Our target is the methylated-DNA--protein-cysteine methyltransferase from Pseudidiomarina: MHTVYQASMATPLGPLCITCNSQAITIIEFTDELTARNDDVPLLTQAKRELQDYFSGSRTVFEFPVQPQGTEFQQRVWQALRGIKHGQLASYGEIAKRIGSPKGMRAVGMANRNNPVAIVIPCHRVIGANGTLTGYAGGLDKKAWLLELEGSANRLRQSTS

We start from this 63-residue helical minibinder: METRFERAARRYRRRGLDEVEQYREFLAELAEMQRRAWREGDEALSEELFREFREILRELLAR

Computed backbone of the complex, before any changes:
């Protein structure tokens, strides 16, 4: 009766829960515990493998489809976030400009924190203008760790643009 | 035998933790050590290293 499939996986940052429909990954979120539900569908198998490769440092681009649910504004923000490549950073102001709302930095920050597909929609790559870590749903410790993995954390400290 | 984590921690404690650049270098070392522990299947060490990473990050952000 359900078109929703789920699995969880262990990561260096704790468990992830991965949710998909028949076409795309819709949610990736950090959770406190692994779930007993572990649906065996190809999309979840692919997502787990690509995430494992990402955490090992061998993958920088995800190929599985994502379809986050959200408002039209959230979708514009999340699509703009996907343009920030592995190893790069962007400010909230830069994202606001890219989506045509240059004065909307607060709203961008809220959409960034409400990102339902952690890591793959790279909200952890968005920082404050002074190189500050703010606004991550999984916590700033995970954000900082992901930036260390991606090799961009020292640019955060040296952002003098 | 002393681990890489124990050596790094001793090195940075001798330098003090007041300098922002030393904090960042230590965080990078902790993250790398934690990833190695994870790859090697040492879950207990991986968890301990991530806890230390969090504590050092909190100290850095409090400055």
């Amino acid at each position: 009766m359900h078109t929703v499939y789920q699995a969880s996986m262990a990561t260096p940052l704790g468990p992830l829960c991965i949710t998909c429909n028949s076409q795309a990954i819709t949610i990736i979120e950090f959770t406190d515990e692994l779930t007993a539900r572990n649906d065996d569908v190809p999309l979840l198998t692919q997502a787990k493998r690509e995430l494992q490769d990402y955490f090992s440092g061998s993958r920088t681009v995800f190929e599985f489809p994502v379809q986050p649910q959200g408002t039209e504004f959230q979708q514009r923000v999340w699509q703009a976030l996907r343009g920030i490549k592995h190893g790069q950073l962007a400010s909230y102001g830069e994202i606001a400009k890219r989506i045509g709302s240059p004065k909307g930095m607060r709203a961008v920050g809220m959409a960034n924190r409400n990102n339902p597909v952690a890591i793959v929609i790279p909200c952890h790559r968005v920082i404050g203008a002074n190189g500050t870590l703010t606004g991550y749903a999984g916590g700033l410790d995970k954000k900082a760790w992901l930036l260390e993995l991606e090799g961009s954390a020292n640019r955060l400290r040296q952002s003098t643009s | 035998m002393e681990t890489r984590f124990e050596r790094a921690a001793r090195r940075y404690r001798r330098r003090g933790l007041d300098e922002v650049e030393q904090y960042r270098e230590f965080l990078a070392e902790l993250a790398e050590m934690q990833r190695r522990a994870w790859r090697e299947g040492d879950e207990a060490l991986s968890e301990e290293l991530f806890r230390e990473f969090r504590e050092i990050l909190r100290e850095l952000l409090a400055r």

The site combines the target's helix from Asp141 to Leu149 with a neighbouring stretch, Ala10 to Leu13. From the binder's second helix, Gln34 hydrogen-bonds to Trp145 and the Pro12 backbone, while Trp38 covers Ala10 to Pro12. Its third helix supplies Phe50 and Phe53, both against Trp145, and Arg54, which forms a salt bridge with Asp141. Every structure and binding effect here comes from computation, not measurement.

Our first mutant, R24M/R39G/L57K, is predicted to bind more weakly. The binder's Arg24 lies against the target's Arg157, Arg39 grazes Ser56, and Leu57 rests on Asp141 and Ala144. After the swaps, no reliable pose emerges. Glycine may loosen the helix, and lysine may suit Ala144 poorly, but we cannot separate these effects.

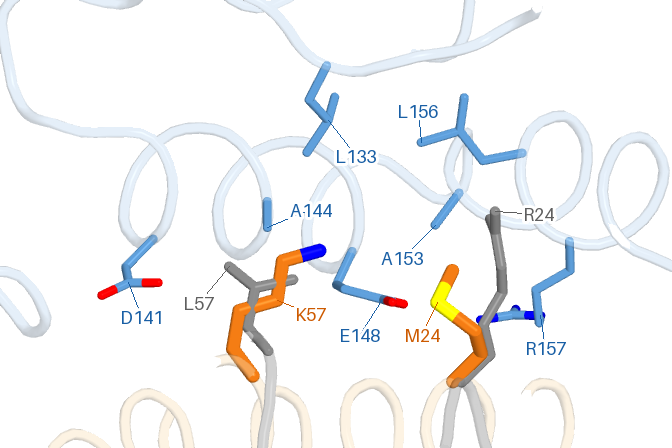
R24M and L57K near target Asp141, Ala144 and Arg157, with old side chains gray, new ones orange and target residues blue. In every panel, a dashed line is a polar contact in that particular model; the text follows the consensus of the predictions, so the two can differ.

Y23F/R35V/L61Y is predicted to be harmless. Position 23 has no lasting contact either way. Valine at 35 keeps the arginine's contact with the target's Trp145 but misses Leu149, while Tyr61 finds Leu133, where leucine only brushed Leu140. Gains and losses may cancel, and we keep the starting design as our baseline.

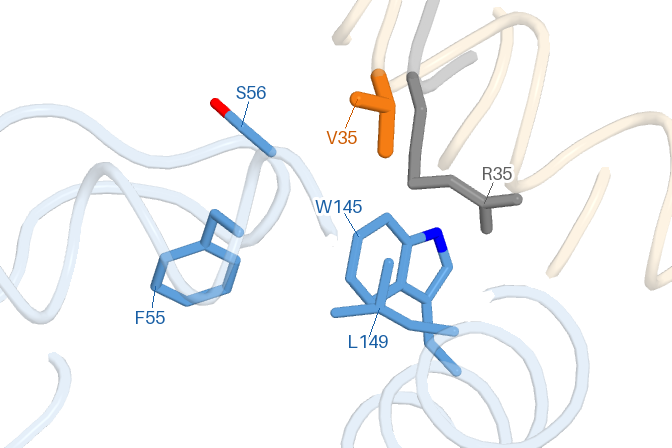
R35V beside target Trp145 and Leu149.

With A28S, we expect binding to stay about the same. Alanine and serine both just skim the target's Glu148, so the added hydroxyl seems to have little to do.

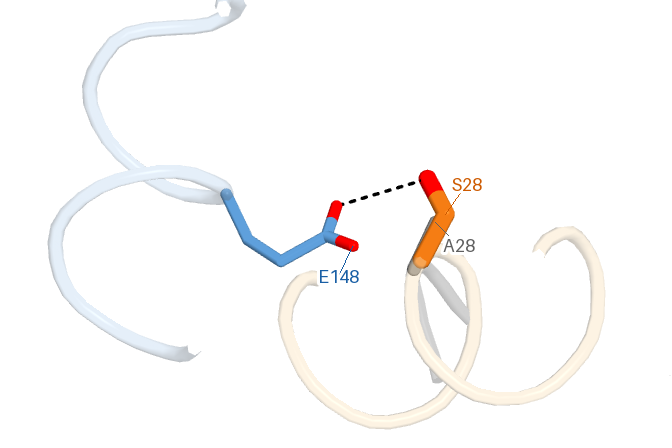
A28S beside target Glu148.

F53I is expected to hurt. The binder's Phe53 lies across the target's Ala144, Trp145 and Glu148, and with isoleucine the complex cannot be modelled confidently. A shorter, branched side chain probably cannot cover the same surface as a flat ring.

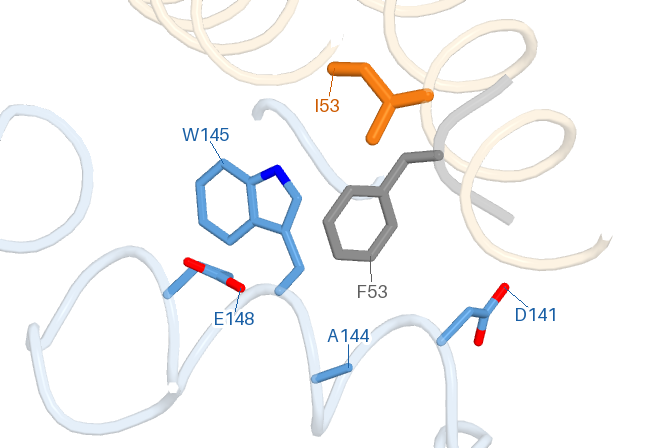
F53I, laid onto the earlier pose, with target Ala144, Trp145 and Glu148.

Y23L/A28Q/R54Y is predicted to be harmful, and it yields no dependable pose. Positions 23 and 28 contribute little direct contact in the baseline, whereas Arg54 pairs with the target's Asp141. Tyrosine cannot supply that positive charge, which makes it a plausible culprit, though an unproven one.

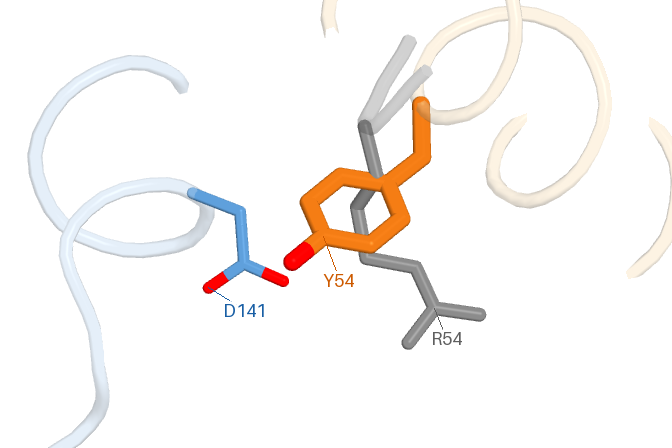
R54Y, laid onto the earlier pose, with target Asp141.

Now take Q34I/R35K/W38Y, all in the second helix. It is predicted to bind more tightly and becomes the baseline. Ile34 trades glutamine's hydrogen bonds for nonpolar contact with the target's Pro12 and Trp145. Lys35 leaves Trp145 for Ser56 and keeps Leu149. Tyr38 still covers Thr11 and Pro12, but also hydrogen-bonds to the Ala10 backbone and reaches Gln52 and Phe55.

The pose shifts too, bringing the binder's Arg39 against Ser56 and letting the Ala31 backbone hydrogen-bond to Trp145. The helix may simply fit better, and the credit belongs to the swaps as a group.

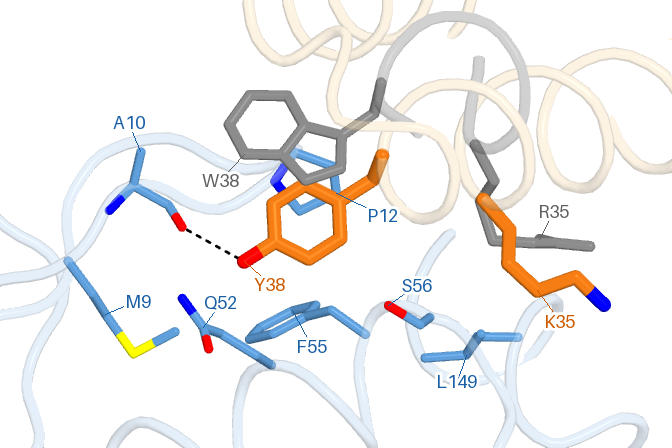
W38Y and R35K among target Ala10, Pro12, Gln52, Phe55, Ser56 and Leu149.

We expect R13N/R24L/E47W to hurt. Trp47 settles against the target's Pro12 and Gly14, a region glutamate hardly reached, but the neighbouring Ser46 loses Pro12. Asn13 gives up a faint contact with Thr160. Leu24 avoids arginine's like-charge encounter with Arg157, yet forfeits the hydrogen bond it makes to the Ala153 backbone in this baseline. Together, the losses apparently outweigh the new packing.

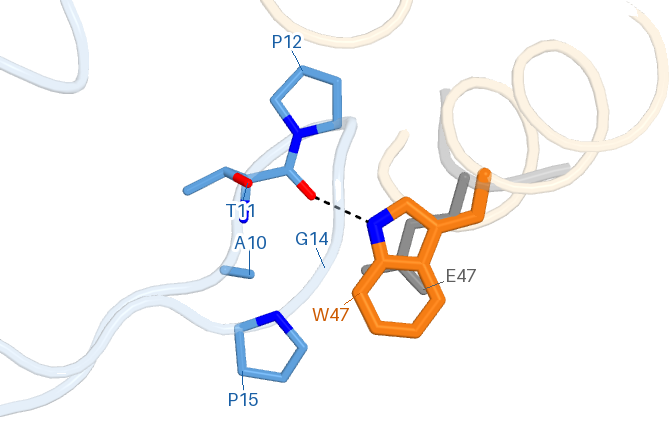
E47W beside target Pro12 and Gly14.

On its own, R24Y is predicted to be very harmful, leaving no trustworthy pose. Although the binder's Arg24 sits near the target's positive Arg157, removing that charge is evidently not enough. Arginine's flexible reach and its hydrogen bond to Ala153 may matter more.

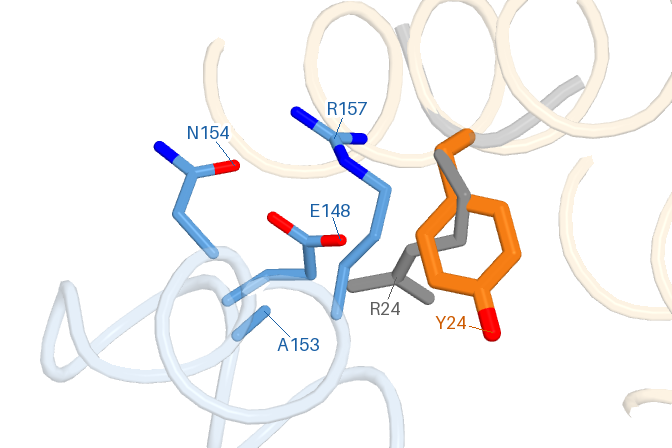
R24Y, laid onto the earlier pose, with target Ala153 and Arg157.

For E6Q/E21I/I34P, the prediction is weaker binding. Position 6 stays clear of the target, and Ile21 drops a marginal contact with Arg157. Pro34 retains Trp145 but loses isoleucine's contact with Pro12. Proline also lacks the backbone NH that a helix relies on, so distortion is a reasonable suspicion.

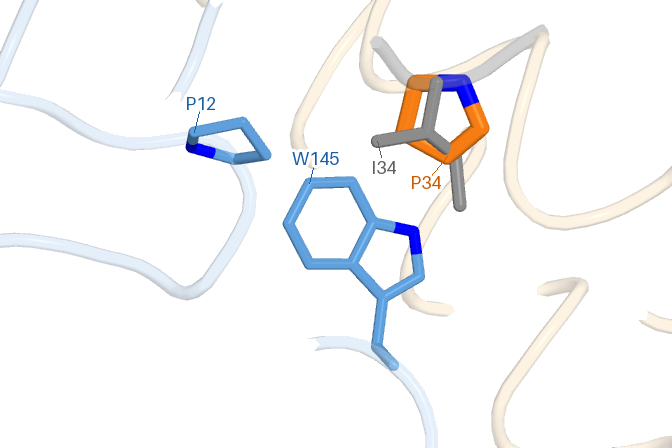
I34P beside target Pro12 and Trp145.

R39L is expected to help, and we carry it forward. Leucine, like arginine, sits against the target's Ser56, but the pose moves. The binder's Leu57 regains Ala144 and Leu60 meets Gln158, while Lys35 loses Leu149, Tyr38 loses Gln52, and the Ala31 hydrogen bond disappears. A compact, nonpolar side chain may seat better here, though these mixed changes do not clearly explain the gain.

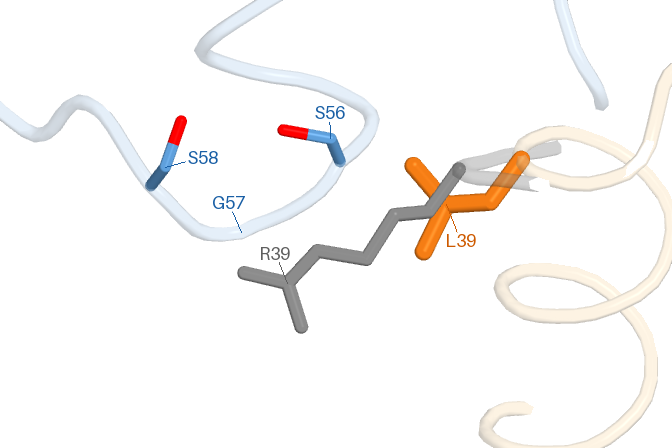
R39L beside target Ser56 and Gly57.

The mutant L39R/F50W/R63Q is predicted to bind much more weakly. The restored Arg39 adds a hydrogen bond to the target's Ser56 backbone, and Gln63 loses only slight contacts with the target's tail. Trp50 touches Leu13, Asp141, Lys142 and Trp145, just as phenylalanine does. The contacts do not account for the drop, but it undoes a favorable swap, and the larger ring may crowd its pocket.

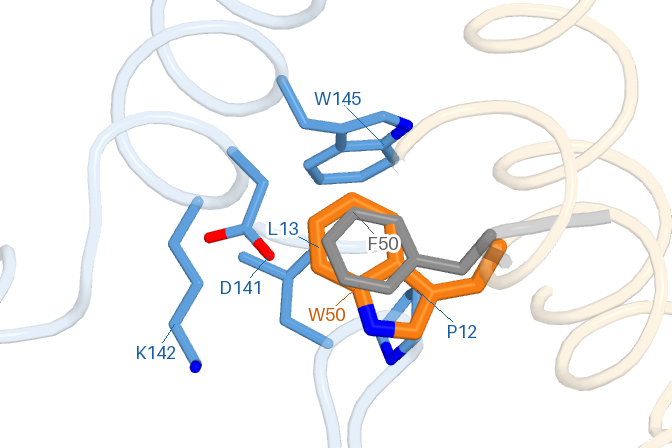
F50W among target Leu13, Asp141, Lys142 and Trp145.

V20P/F53Y/I56V is expected to hurt badly. Tyr53 keeps the target's Ala144 and Trp145 but loses phenylalanine's contact with Glu148. Pro20 no longer brushes Gln158, and the binder's Leu60 also leaves that residue. Position 56 has no persistent target contact before or after. Either the hydroxyl or a proline within the second helix could be responsible.

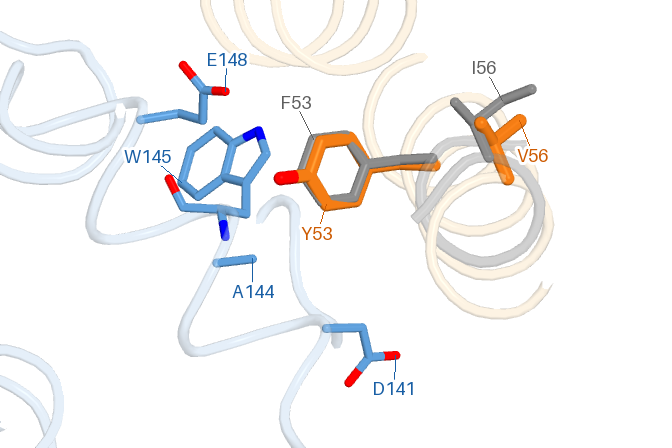
F53Y and I56V near target Ala144, Trp145 and Glu148.

With F53I/R54Y/R63W, predicted binding is far weaker, and no convincing pose forms. Arg63 is peripheral, but the other swaps remove both the ring against the target's Trp145 and the salt bridge to Asp141. Since F53I is unfavorable by itself in the starting design, it probably contributes here.

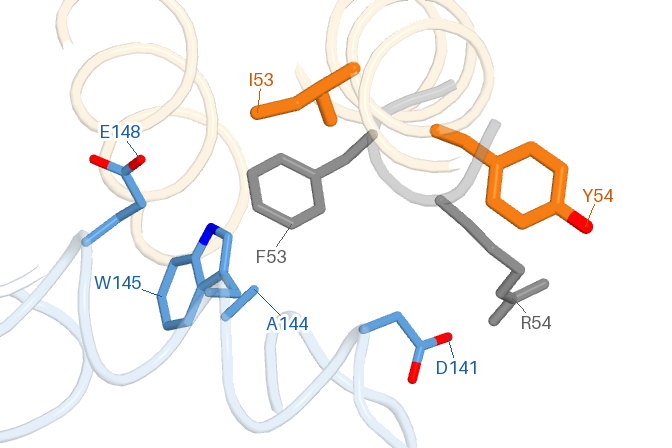
F53I and R54Y, laid onto the earlier pose, with target Asp141, Ala144 and Trp145.

Next comes F53Y alone, which is predicted to be strongly harmful. The only addition to the ring lying across the target's Ala144, Trp145 and Glu148 is a hydroxyl, yet the pose becomes uncertain. Taken with isoleucine, this suggests a snug space that needs phenylalanine's shape and cannot accommodate a polar tip.

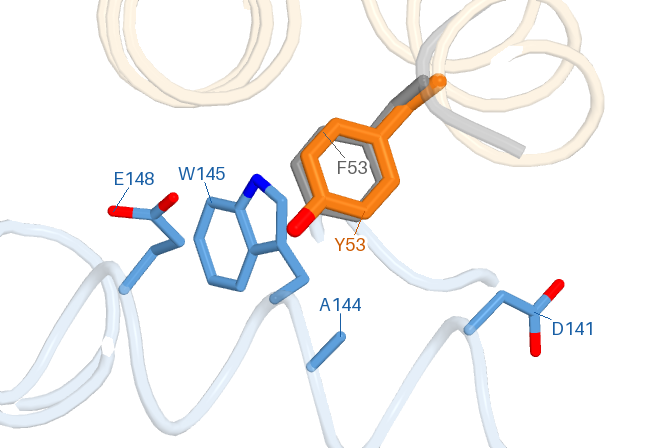
F53Y, laid onto the earlier pose, with target Ala144, Trp145 and Glu148.

I34T is predicted to weaken binding. In this baseline, the binder's Ile34 touches the target's Trp145. Threonine touches Pro12 as well, although Leu60 loses Gln158 elsewhere. Touching more neighbours need not mean fitting better: a smaller, more polar side chain probably covers this nonpolar patch less well.

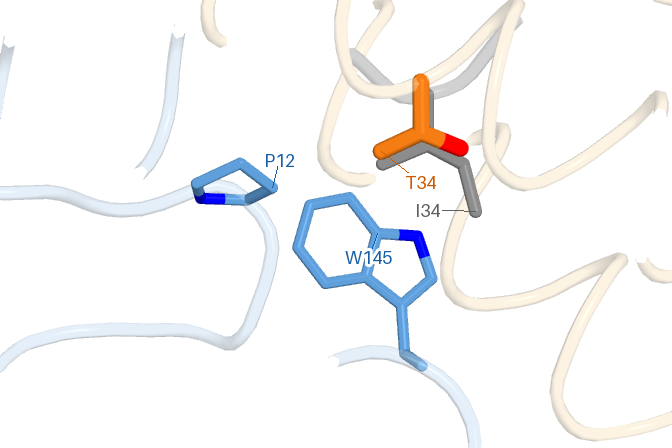
I34T beside target Pro12 and Trp145.

K35R is predicted to be helpful and gives us a new baseline. Lysine meets the target's Ser56, whereas arginine also hydrogen-bonds to its backbone and reaches Leu149. Nearby, the binder's Tyr38 recovers Gln52. The charge is unchanged, so the benefit probably comes from arginine's longer reach and broad hydrogen-bonding head in this pose.

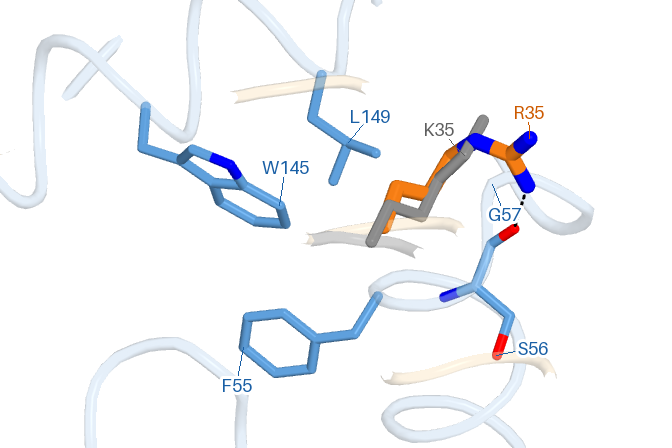
K35R beside target Ser56 and Leu149.

That mutant is our best overall, with a confidently modelled interface and much tighter predicted binding than the start. Position 35 is back to arginine, so the net change is Q34I/W38Y/R39L: METRFERAARRYRRRGLDEVEQYREFLAELAEMIRRAYLEGDEALSEELFREFREILRELLAR

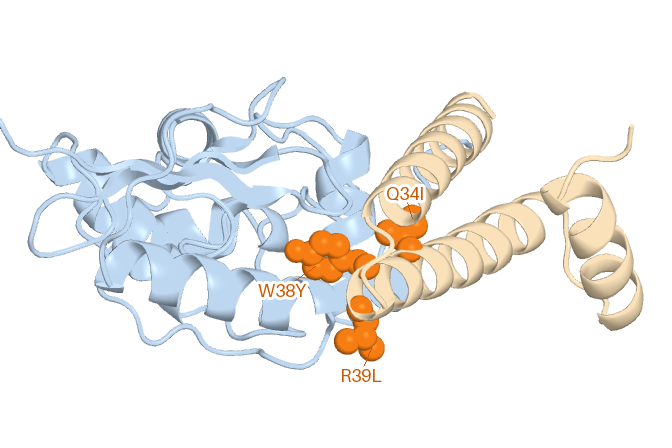
The final complex, with the target pale blue, the binder pale orange and side chains that differ from the start as orange spheres.

So what does this target want? The predictions favor nonpolar cover around its Trp145, supplied by the binder's Ile34, Phe50 and Phe53, with Leu57 against Ala144 and Leu39 against Ser56. Around that core, they favor side chains that make specific polar contacts: Tyr38 to the Ala10 backbone, Arg35 to the Ser56 backbone, and Arg54 to Asp141. The support for positions 38, 50, 54 and 57 comes only from contacts and combined swaps.

The predictions also favor keeping Arg24, despite the nearby positive charge. They argue most clearly against isoleucine or tyrosine at 53, tyrosine at 24 and threonine at 34, and more tentatively against tryptophan at 50 or proline in the second helix.